Q: The target is large ribosomal subunit protein bL12 from Akkermansia muciniphila.

Target sequence: MADINKIAEELGTLTILEAADLVKLLEEKWGVSAAAPVAAAGAAAAPAEAEEEKTEFNVVLTEAGANKIAVIKAVREVKAGLGLVDAKKLVEGTPAVILEAVSKDEANAAKAKLEEAGAKVDVK

Starting antibody Fv: VH: QVQLVQSGAEVKKPGASVKVSCKASGYTFTDYDMHWVRQAPGQGLEWMGYIIPIDGDTKYNEKFRGKATMTSDTSASTAYMELSSLRSDDTAVYYCARELDSTASVAYWGQGTTVTVSS VL: DIVMTQSPSTLSASVGDRVTITCKASQDISKHLAWYQQKPGKAPKLLISDASTLQSGVPSRFSGSGSGTEFTLTISSLQPDDFATYFCQQVHSLPFTFGQGTKLEIK

This is the structural model for those sequences.
Amino acid sequence: MADINKIAEELGTLTILEAADLVKLLEEKWGVSAAAPVAAAGAAAAPAEAEEEKTEFNVVLTEAGANKIAVIKAVREVKAGLGLVDAKKLVEGTPAVILEAVSKDEANAAKAKLEEAGAKVDVK
Amino acid sequence: QVQLVQSGAEVKKPGASVKVSCKASGYTFTDYDMHWVRQAPGQGLEWMGYIIPIDGDTKYNEKFRGKATMTSDTSASTAYMELSSLRSDDTAVYYCARELDSTASVAYWGQGTTVTVSS
Amino acid sequence: DIVMTQSPSTLSASVGDRVTITCKASQDISKHLAWYQQKPGKAPKLLISDASTLQSGVPSRFSGSGSGTEFTLTISSLQPDDFATYFCQQVHSLPFTFGQGTKLEIK
Repeated sequence: MADINKIAEELGTLTILEAADLVKLLEEKWGVSAAAPVAAAGAAAAPAEAEEEKTEFNVVLTEAGANKIAVIKAVREVKAGLGLVDAKKLVEGTPAVILEAVSKDEANAAKAKLEEAGAKVDVK
Repeated sequence: QVQLVQSGAEVKKPGASVKVSCKASGYTFTDYDMHWVRQAPGQGLEWMGYIIPIDGDTKYNEKFRGKATMTSDTSASTAYMELSSLRSDDTAVYYCARELDSTASVAYWGQGTTVTVSS
Repeated sequence: DIVMTQSPSTLSASVGDRVTITCKASQDISKHLAWYQQKPGKAPKLLISDASTLQSGVPSRFSGSGSGTEFTLTISSLQPDDFATYFCQQVHSLPFTFGQGTKLEIK
């Protein structure tokens, strides 16, 4: 099995022009479009990735902070229909996924509310 | 095993107050919200609010804000609801009810307390 | 407030009938809907949570379905014990409102 890490290091020594030529060669050889990060350009610039705009986000409660009761209430405000027992379990079981596959606006609003209660939150 | 036992029926005059108790057993009182629901004679159910026993915080249906005051005594595993300035249209059966683990739906109900307000 | 509208208000049926009761929410409540049964002089009994989750001890002839704004309670083969009033309740957002009720009567 090829050492992918060593190959990546060797590709990092290429100039941007050499990396572009290699990409074209590989596309022809394998009959595919190499849109993934194929090679680091020799100038340390990452290949131009098509930055896909995410439309779905997860809200992860990473730390509850000092005021768990306030965070429990905030979790219940952002996660509809949630009973007190399950809200407590989420807050005590950090890191915990609070919301899955929600819009950016919804995720940011939930993050703001949870952080206002004293929690640490990641939107991923 | 979960039981909610409410105080007995009350007959009150307009302008008086009444305090209904709901004694819980068979579970850890502070782990669950206690809801209050009313039912006027021949009418449907109305959600009045709940109390969070951890810190005594409450959420009221705005219709009952100022009319109802919900409290609890965690050492006695008892929730209370006080109705003030009683009027004849406060005549109803009042229920306490405990929510499920995962949802705010209420699974365990007290037997109900009939409050009758008449001159 | 989210308005919960049940239909029909009264339903007459015979033992053995399939019965369907509908509950409509004035806005999207996901699946955060409960169904209750109430007999005269008794406290309500929770039948179904989260639109379709049957509670322990509730007969399997009861089922719930729906999400969003329209929900149904179905009794597959009506029994004498099922003549009662049925309520839906949304627990999506405060205040947790009930439908007006559906009285199921013997025909």

A: Every structure and outcome here is computed rather than measured, with each effect judged by comparing predicted interfaces.

Q: Numbering sequentially along the binder's heavy chain (HC) and light chain (LC), assume HC S102→I is introduced. Is binding predicted to drop?

A: Yes, it is predicted to drop sharply, so the starting design remains the current lead. S102, in CDR-H3, forms a backbone-to-backbone hydrogen bond with target G83. The isoleucine variant cannot be placed reliably on the target, perhaps because a bulky, branched side chain hinders that close approach.

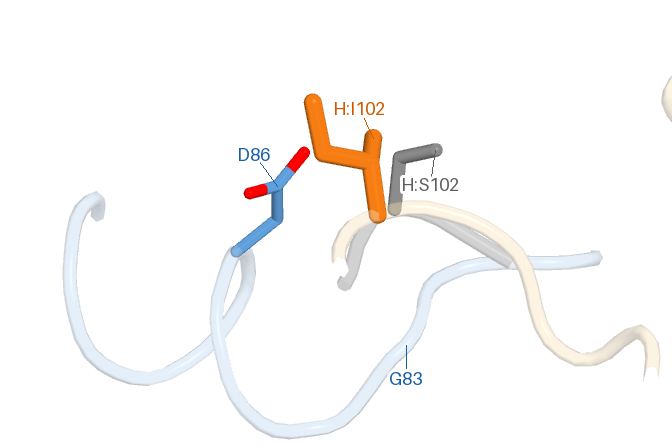
HC S102→I laid onto the earlier pose, with the old side chain gray, the new one orange and target G83 and D86 blue. The close-ups each come from a single predicted structure, whose polar contacts are dashed; the discussion ignores those that don't recur across predictions.

Q: True or false: HC D55→N would outperform the current lead.

A: False, it is predicted to bind far less well. D55, in CDR-H2, forms a salt bridge with target K73. Asparagine is similar in size but neutral, which points to the lost charge, although the variant's binding geometry is uncertain.

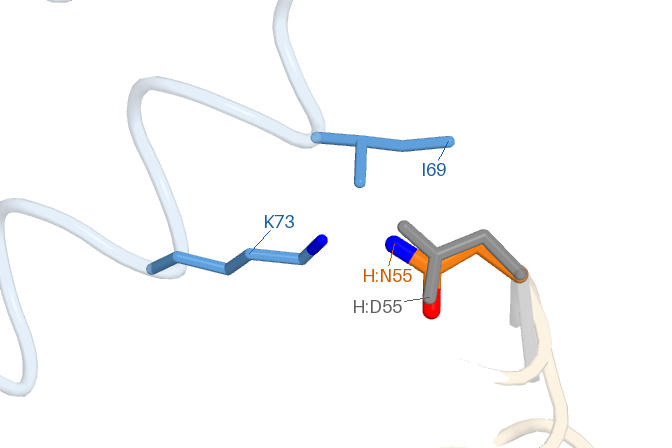
HC D55→N laid onto the earlier pose, with target I69 and K73.

Q: Would HC S102→D be worth keeping?

A: No, predicted binding declines. No dependable arrangement emerges, so the fate of the backbone bond to target G83 is unknown. Extra bulk, or an acid near target D86, could be responsible.

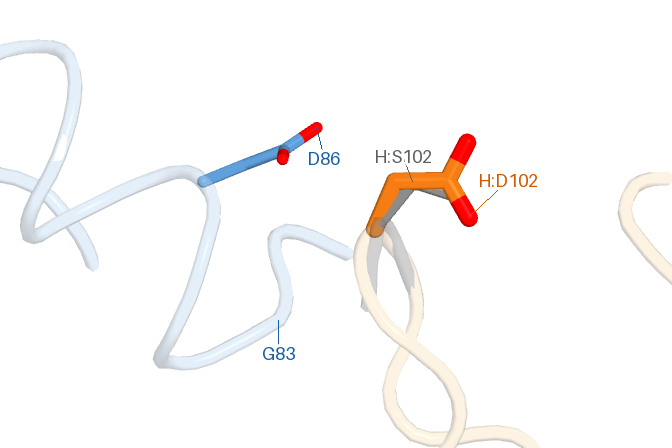
HC S102→D laid onto the earlier pose, with target G83 and D86.

Q: Classify binding after LC H92→Y + F96→Y as increased, decreased or unchanged.

A: Increased, by prediction, and this variant becomes the current lead. In CDR-L3, Y92 rests against target A80 as histidine does, while neither residue at 96 touches the target consistently. Elsewhere, HC A104 and LC V91 gain backbone hydrogen bonds to target G81. The loops may settle better against this target loop, but neither swap can be credited alone.

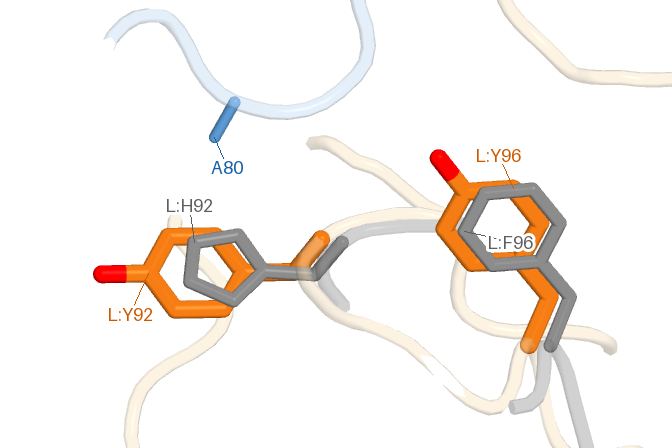
LC H92→Y + F96→Y, with target A80.

Q: Assume HC Y50→L is introduced. Is binding predicted to drop?

A: Yes, the predicted drop is large. Y50, in CDR-H2, only grazes target R76, yet the leucine variant has no trustworthy placement. So slight a contact does not explain the loss, though the ring may support neighbouring binder residues.

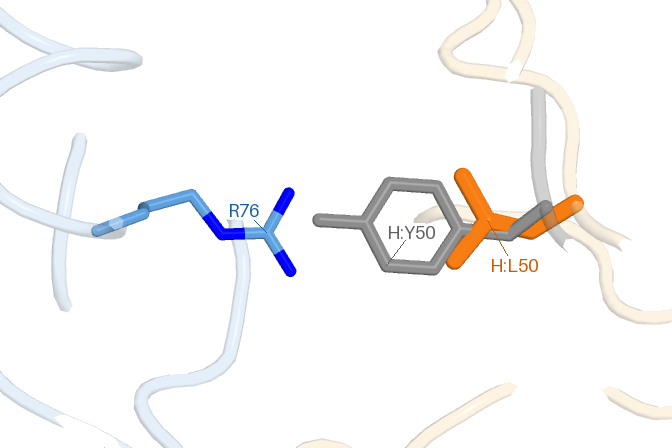
HC Y50→L, with target R76.

Q: True or false: HC D57→Q would beat the current lead.

A: False, it is expected to fall far short. Like D55, this CDR-H2 aspartate pairs with target K73. Neutral glutamine cannot make that salt bridge, a plausible cause, though the modelled complex is too uncertain to show its contacts.

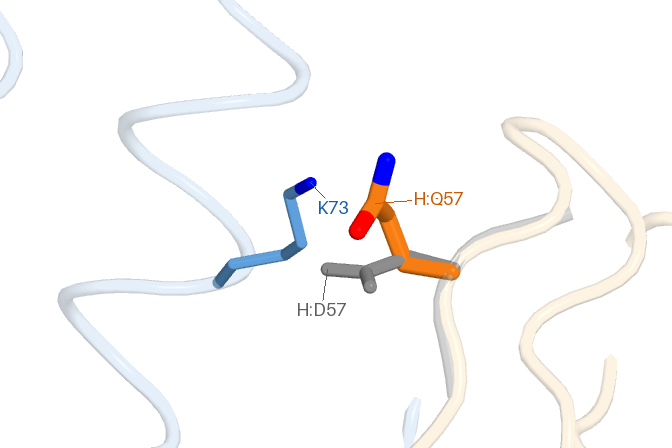
HC D57→Q laid onto the earlier pose, with target K73.

Q: If HC S102→N were adopted, would it be worth keeping?

A: No, modelled binding weakens. Serine's backbone bond to target G83 gives way to an uncertain fit. Since neutral asparagine loses ground along with aspartate and isoleucine, size is a likelier common cause than charge.

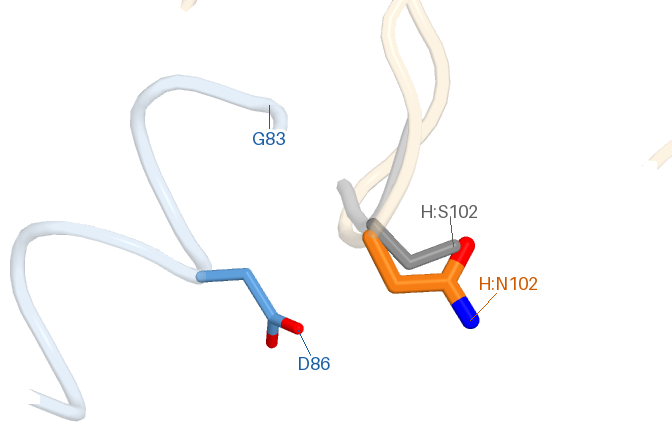
HC S102→N, with target G83 and D86.

Q: Does HC A104→P leave binding increased, decreased or unchanged?

A: Greatly increased in the prediction, making this the current lead. Proline has no backbone NH, and alanine's hydrogen bond to target G81 is replaced by close contact with target G81 and L82. The ring probably fits this loop snugly and may also stiffen CDR-H3 in a useful shape.

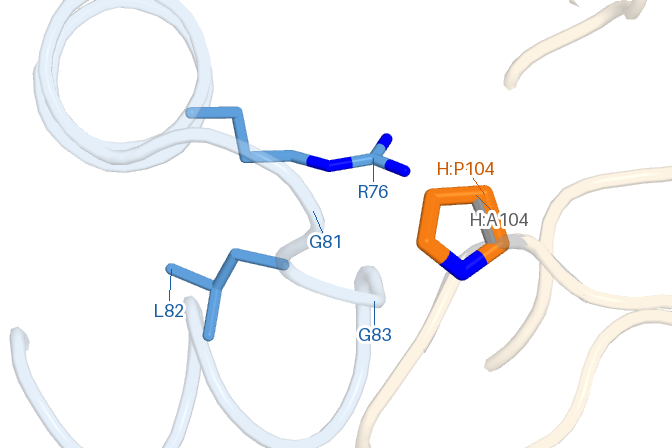
HC A104→P, with the old binder laid onto the new pose beside target R76, G81, L82 and G83.

Q: Suppose HC D101→S is introduced. Is binding predicted to drop?

A: No, it is predicted to stay about level, and the current lead keeps D101. Either residue at this CDR-H3 position lies against target V85 and bonds backbone to backbone with target D86, suggesting that the charge matters little.

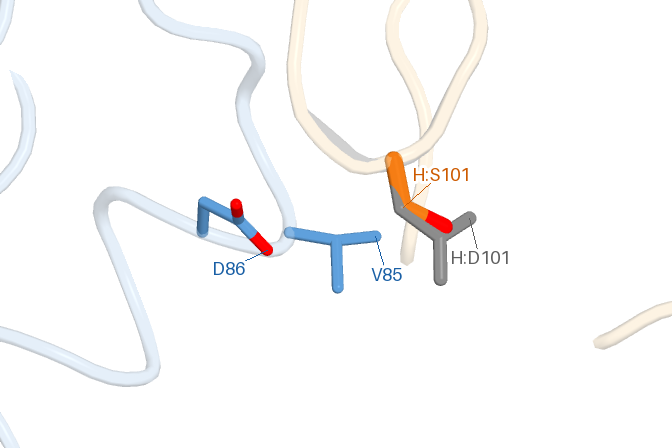
HC D101→S, with target V85 and D86.

Q: True or false: HC P104→M would outperform the current lead.

A: False, its computed binding is much poorer. Methionine still touches target G81 and L82, reaches target R76 and restores the backbone bond to G81, while LC H32 loses its contact with G81. The added contacts apparently cannot replace proline's compact, rigid shape.

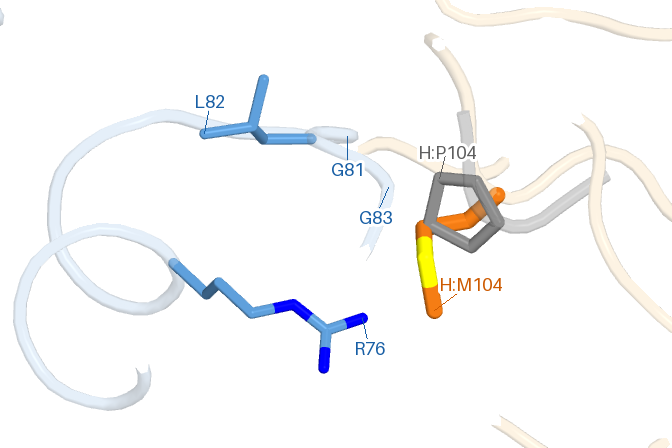
HC P104→M, with target R76, G81, L82 and G83.

Q: Would HC D57→E + LC K31→V be worth adopting?

A: Not especially; predicted binding barely changes, and neither swap is kept. E57 preserves the salt bridge with target K73 and also leans against that lysine. LC position 31, in CDR-L1, has no lasting target contact either way. Set beside the glutamine variant, this suggests that charge matters more than length at HC 57.

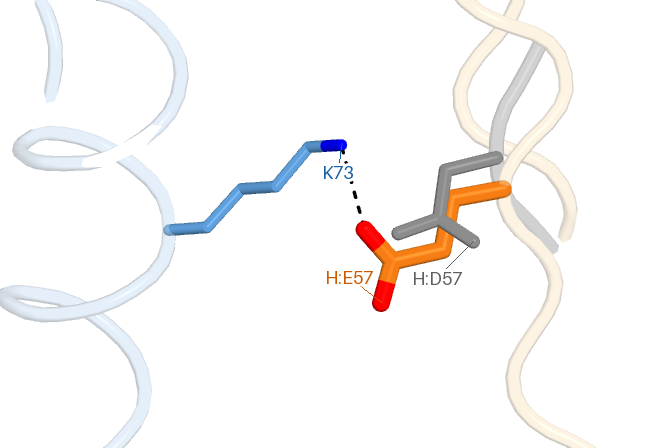
HC D57→E, with target K73.

Q: How would you classify the effect of HC S102→I, now on the current lead?

A: Predicted binding is greatly decreased. This time the backbone bond to target G83 persists, so the contacts do not account for the loss. A preference for a small side chain remains a reasonable inference.

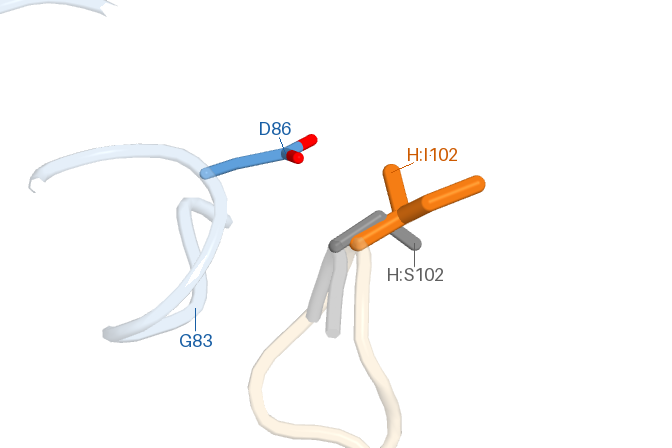
HC S102→I, with target G83 and D86.

Q: Assume HC D33→V is introduced. Is binding predicted to drop?

A: No, it is predicted to rise, and this variant becomes the current lead. D33, in CDR-H1, forms a salt bridge with target R76 and touches target L84, whereas valine keeps only the L84 contact. A nonpolar side chain may suit that leucine better and avoid the cost of stripping water from an acid, while HC E99 still pairs with the arginine.

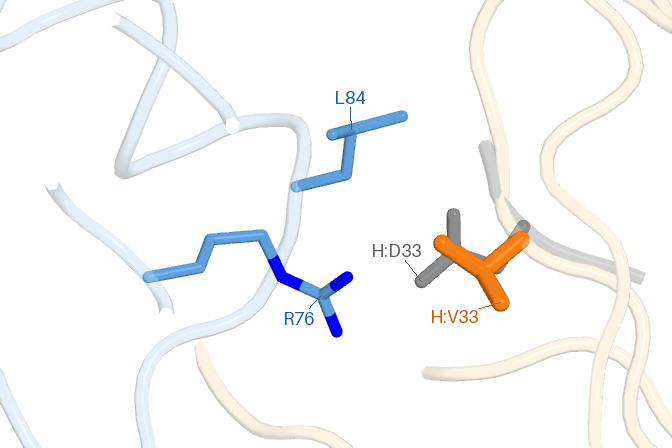
HC D33→V, with target R76 and L84.

Q: True or false: HC I54→M + LC Y92→F would beat the current lead.

A: False, the prediction is roughly a tie, so neither swap carries forward. In CDR-H2, methionine meets target I69 as isoleucine does, and HC D55 also comes into contact with I69. LC F92 retains the contact with target A80. Both sites seem to tolerate similar side chains, though offsetting effects cannot be excluded.

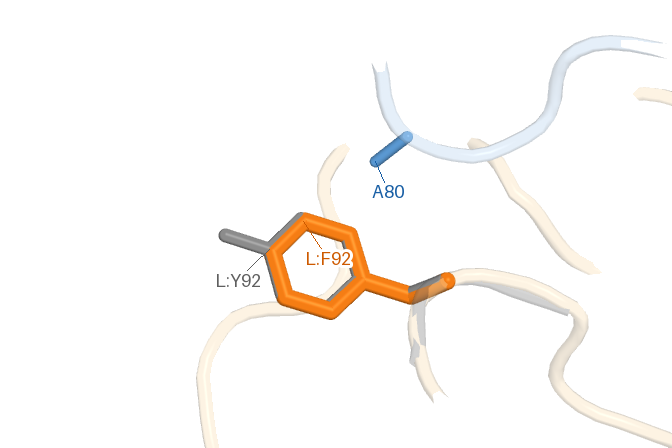
LC Y92→F, with target A80.

Q: If HC I52→E + E99→M were adopted, would they be worth keeping?

A: No, predicted binding falls steeply. In the current lead, I52 of CDR-H2 lies along target K73, while E99 of CDR-H3 forms a salt bridge with target R76 and a hydrogen bond to the backbone of target L84. The variant has no reliable docked position. Losing the arginine's acidic partner could be costly, but the two swaps cannot be separated.

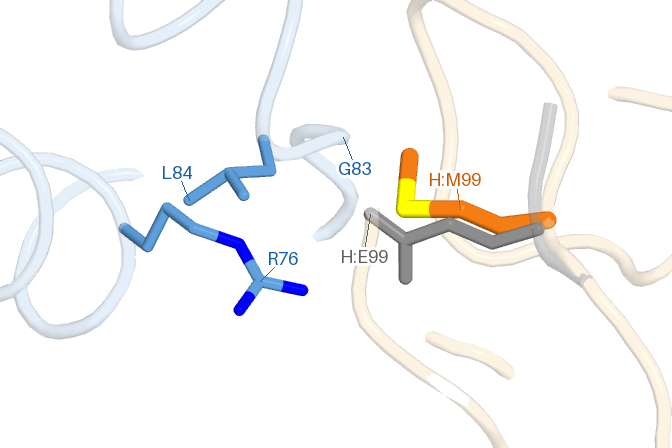
HC E99→M laid onto the earlier pose, with target R76, G83 and L84.

Q: Classify binding after HC Y50→R + S102→Y as increased, decreased or unchanged.

A: Decreased, by a wide predicted margin. Y50 hydrogen-bonds to target R76 in the current lead, and arginine instead puts two positive charges close together. Y102 keeps the backbone bond to target G83, but HC E99 loses its bond to target L84. Repulsion and crowding may both contribute.

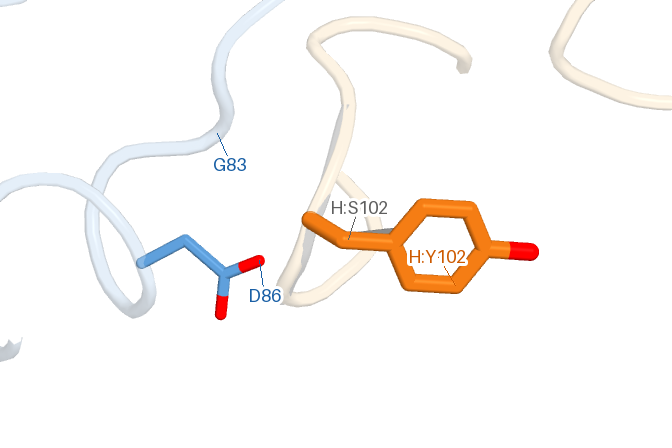
HC S102→Y, with target G83 and D86.

Q: Suppose HC D55→E is introduced. Is binding predicted to drop?

A: Yes, it is predicted to drop. Glutamate keeps the salt bridge with target K73 and adds contact with target I69, but HC Y50 loses its hydrogen bond to target R76, and HC I52 no longer rests against K73. The longer acid may push CDR-H2 out of position.

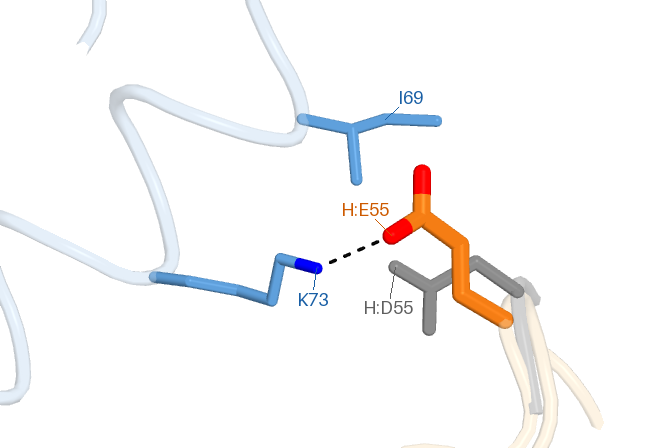
HC D55→E, with target I69 and K73.

Q: Which variant ranks best overall?

A: The one carrying HC D33→V + A104→P and LC H92→Y + F96→Y. It is predicted to bind far better than the start, and its interface is modelled with confidence.

Final sequence: VH: QVQLVQSGAEVKKPGASVKVSCKASGYTFTDYVMHWVRQAPGQGLEWMGYIIPIDGDTKYNEKFRGKATMTSDTSASTAYMELSSLRSDDTAVYYCARELDSTPSVAYWGQGTTVTVSS VL: DIVMTQSPSTLSASVGDRVTITCKASQDISKHLAWYQQKPGKAPKLLISDASTLQSGVPSRFSGSGSGTEFTLTISSLQPDDFATYFCQQVYSLPYTFGQGTKLEIK

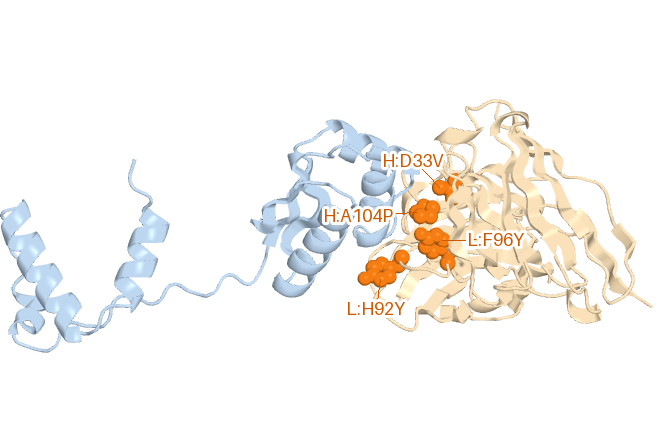
The whole final complex, with the target pale blue, the binder pale orange and side chains that differ from the start as orange spheres.

Q: What does this target want from a binder?

A: The predictions favor acids facing target K73: aspartate at HC 55, and aspartate or apparently glutamate at HC 57. Target R76 is met by HC E99 and Y50, while HC K59 pairs with target E77, a contact no swap tests.

They also favor nonpolar contacts around these charges: valine at HC 33 against target L84, proline at HC 104 against target G81 and L82, a hydrophobic residue at HC 54 against target I69, and an aromatic ring at LC 92 against target A80. CDR-H3 bonds to the target's backbone through HC 101, which accepts aspartate or serine, and HC 102, where serine beats every larger residue tried.

The predictions argue against neutralizing HC 55 or 57, lengthening HC 55, replacing HC Y50 with leucine, enlarging HC 102, or putting a long, flexible side chain at HC 104.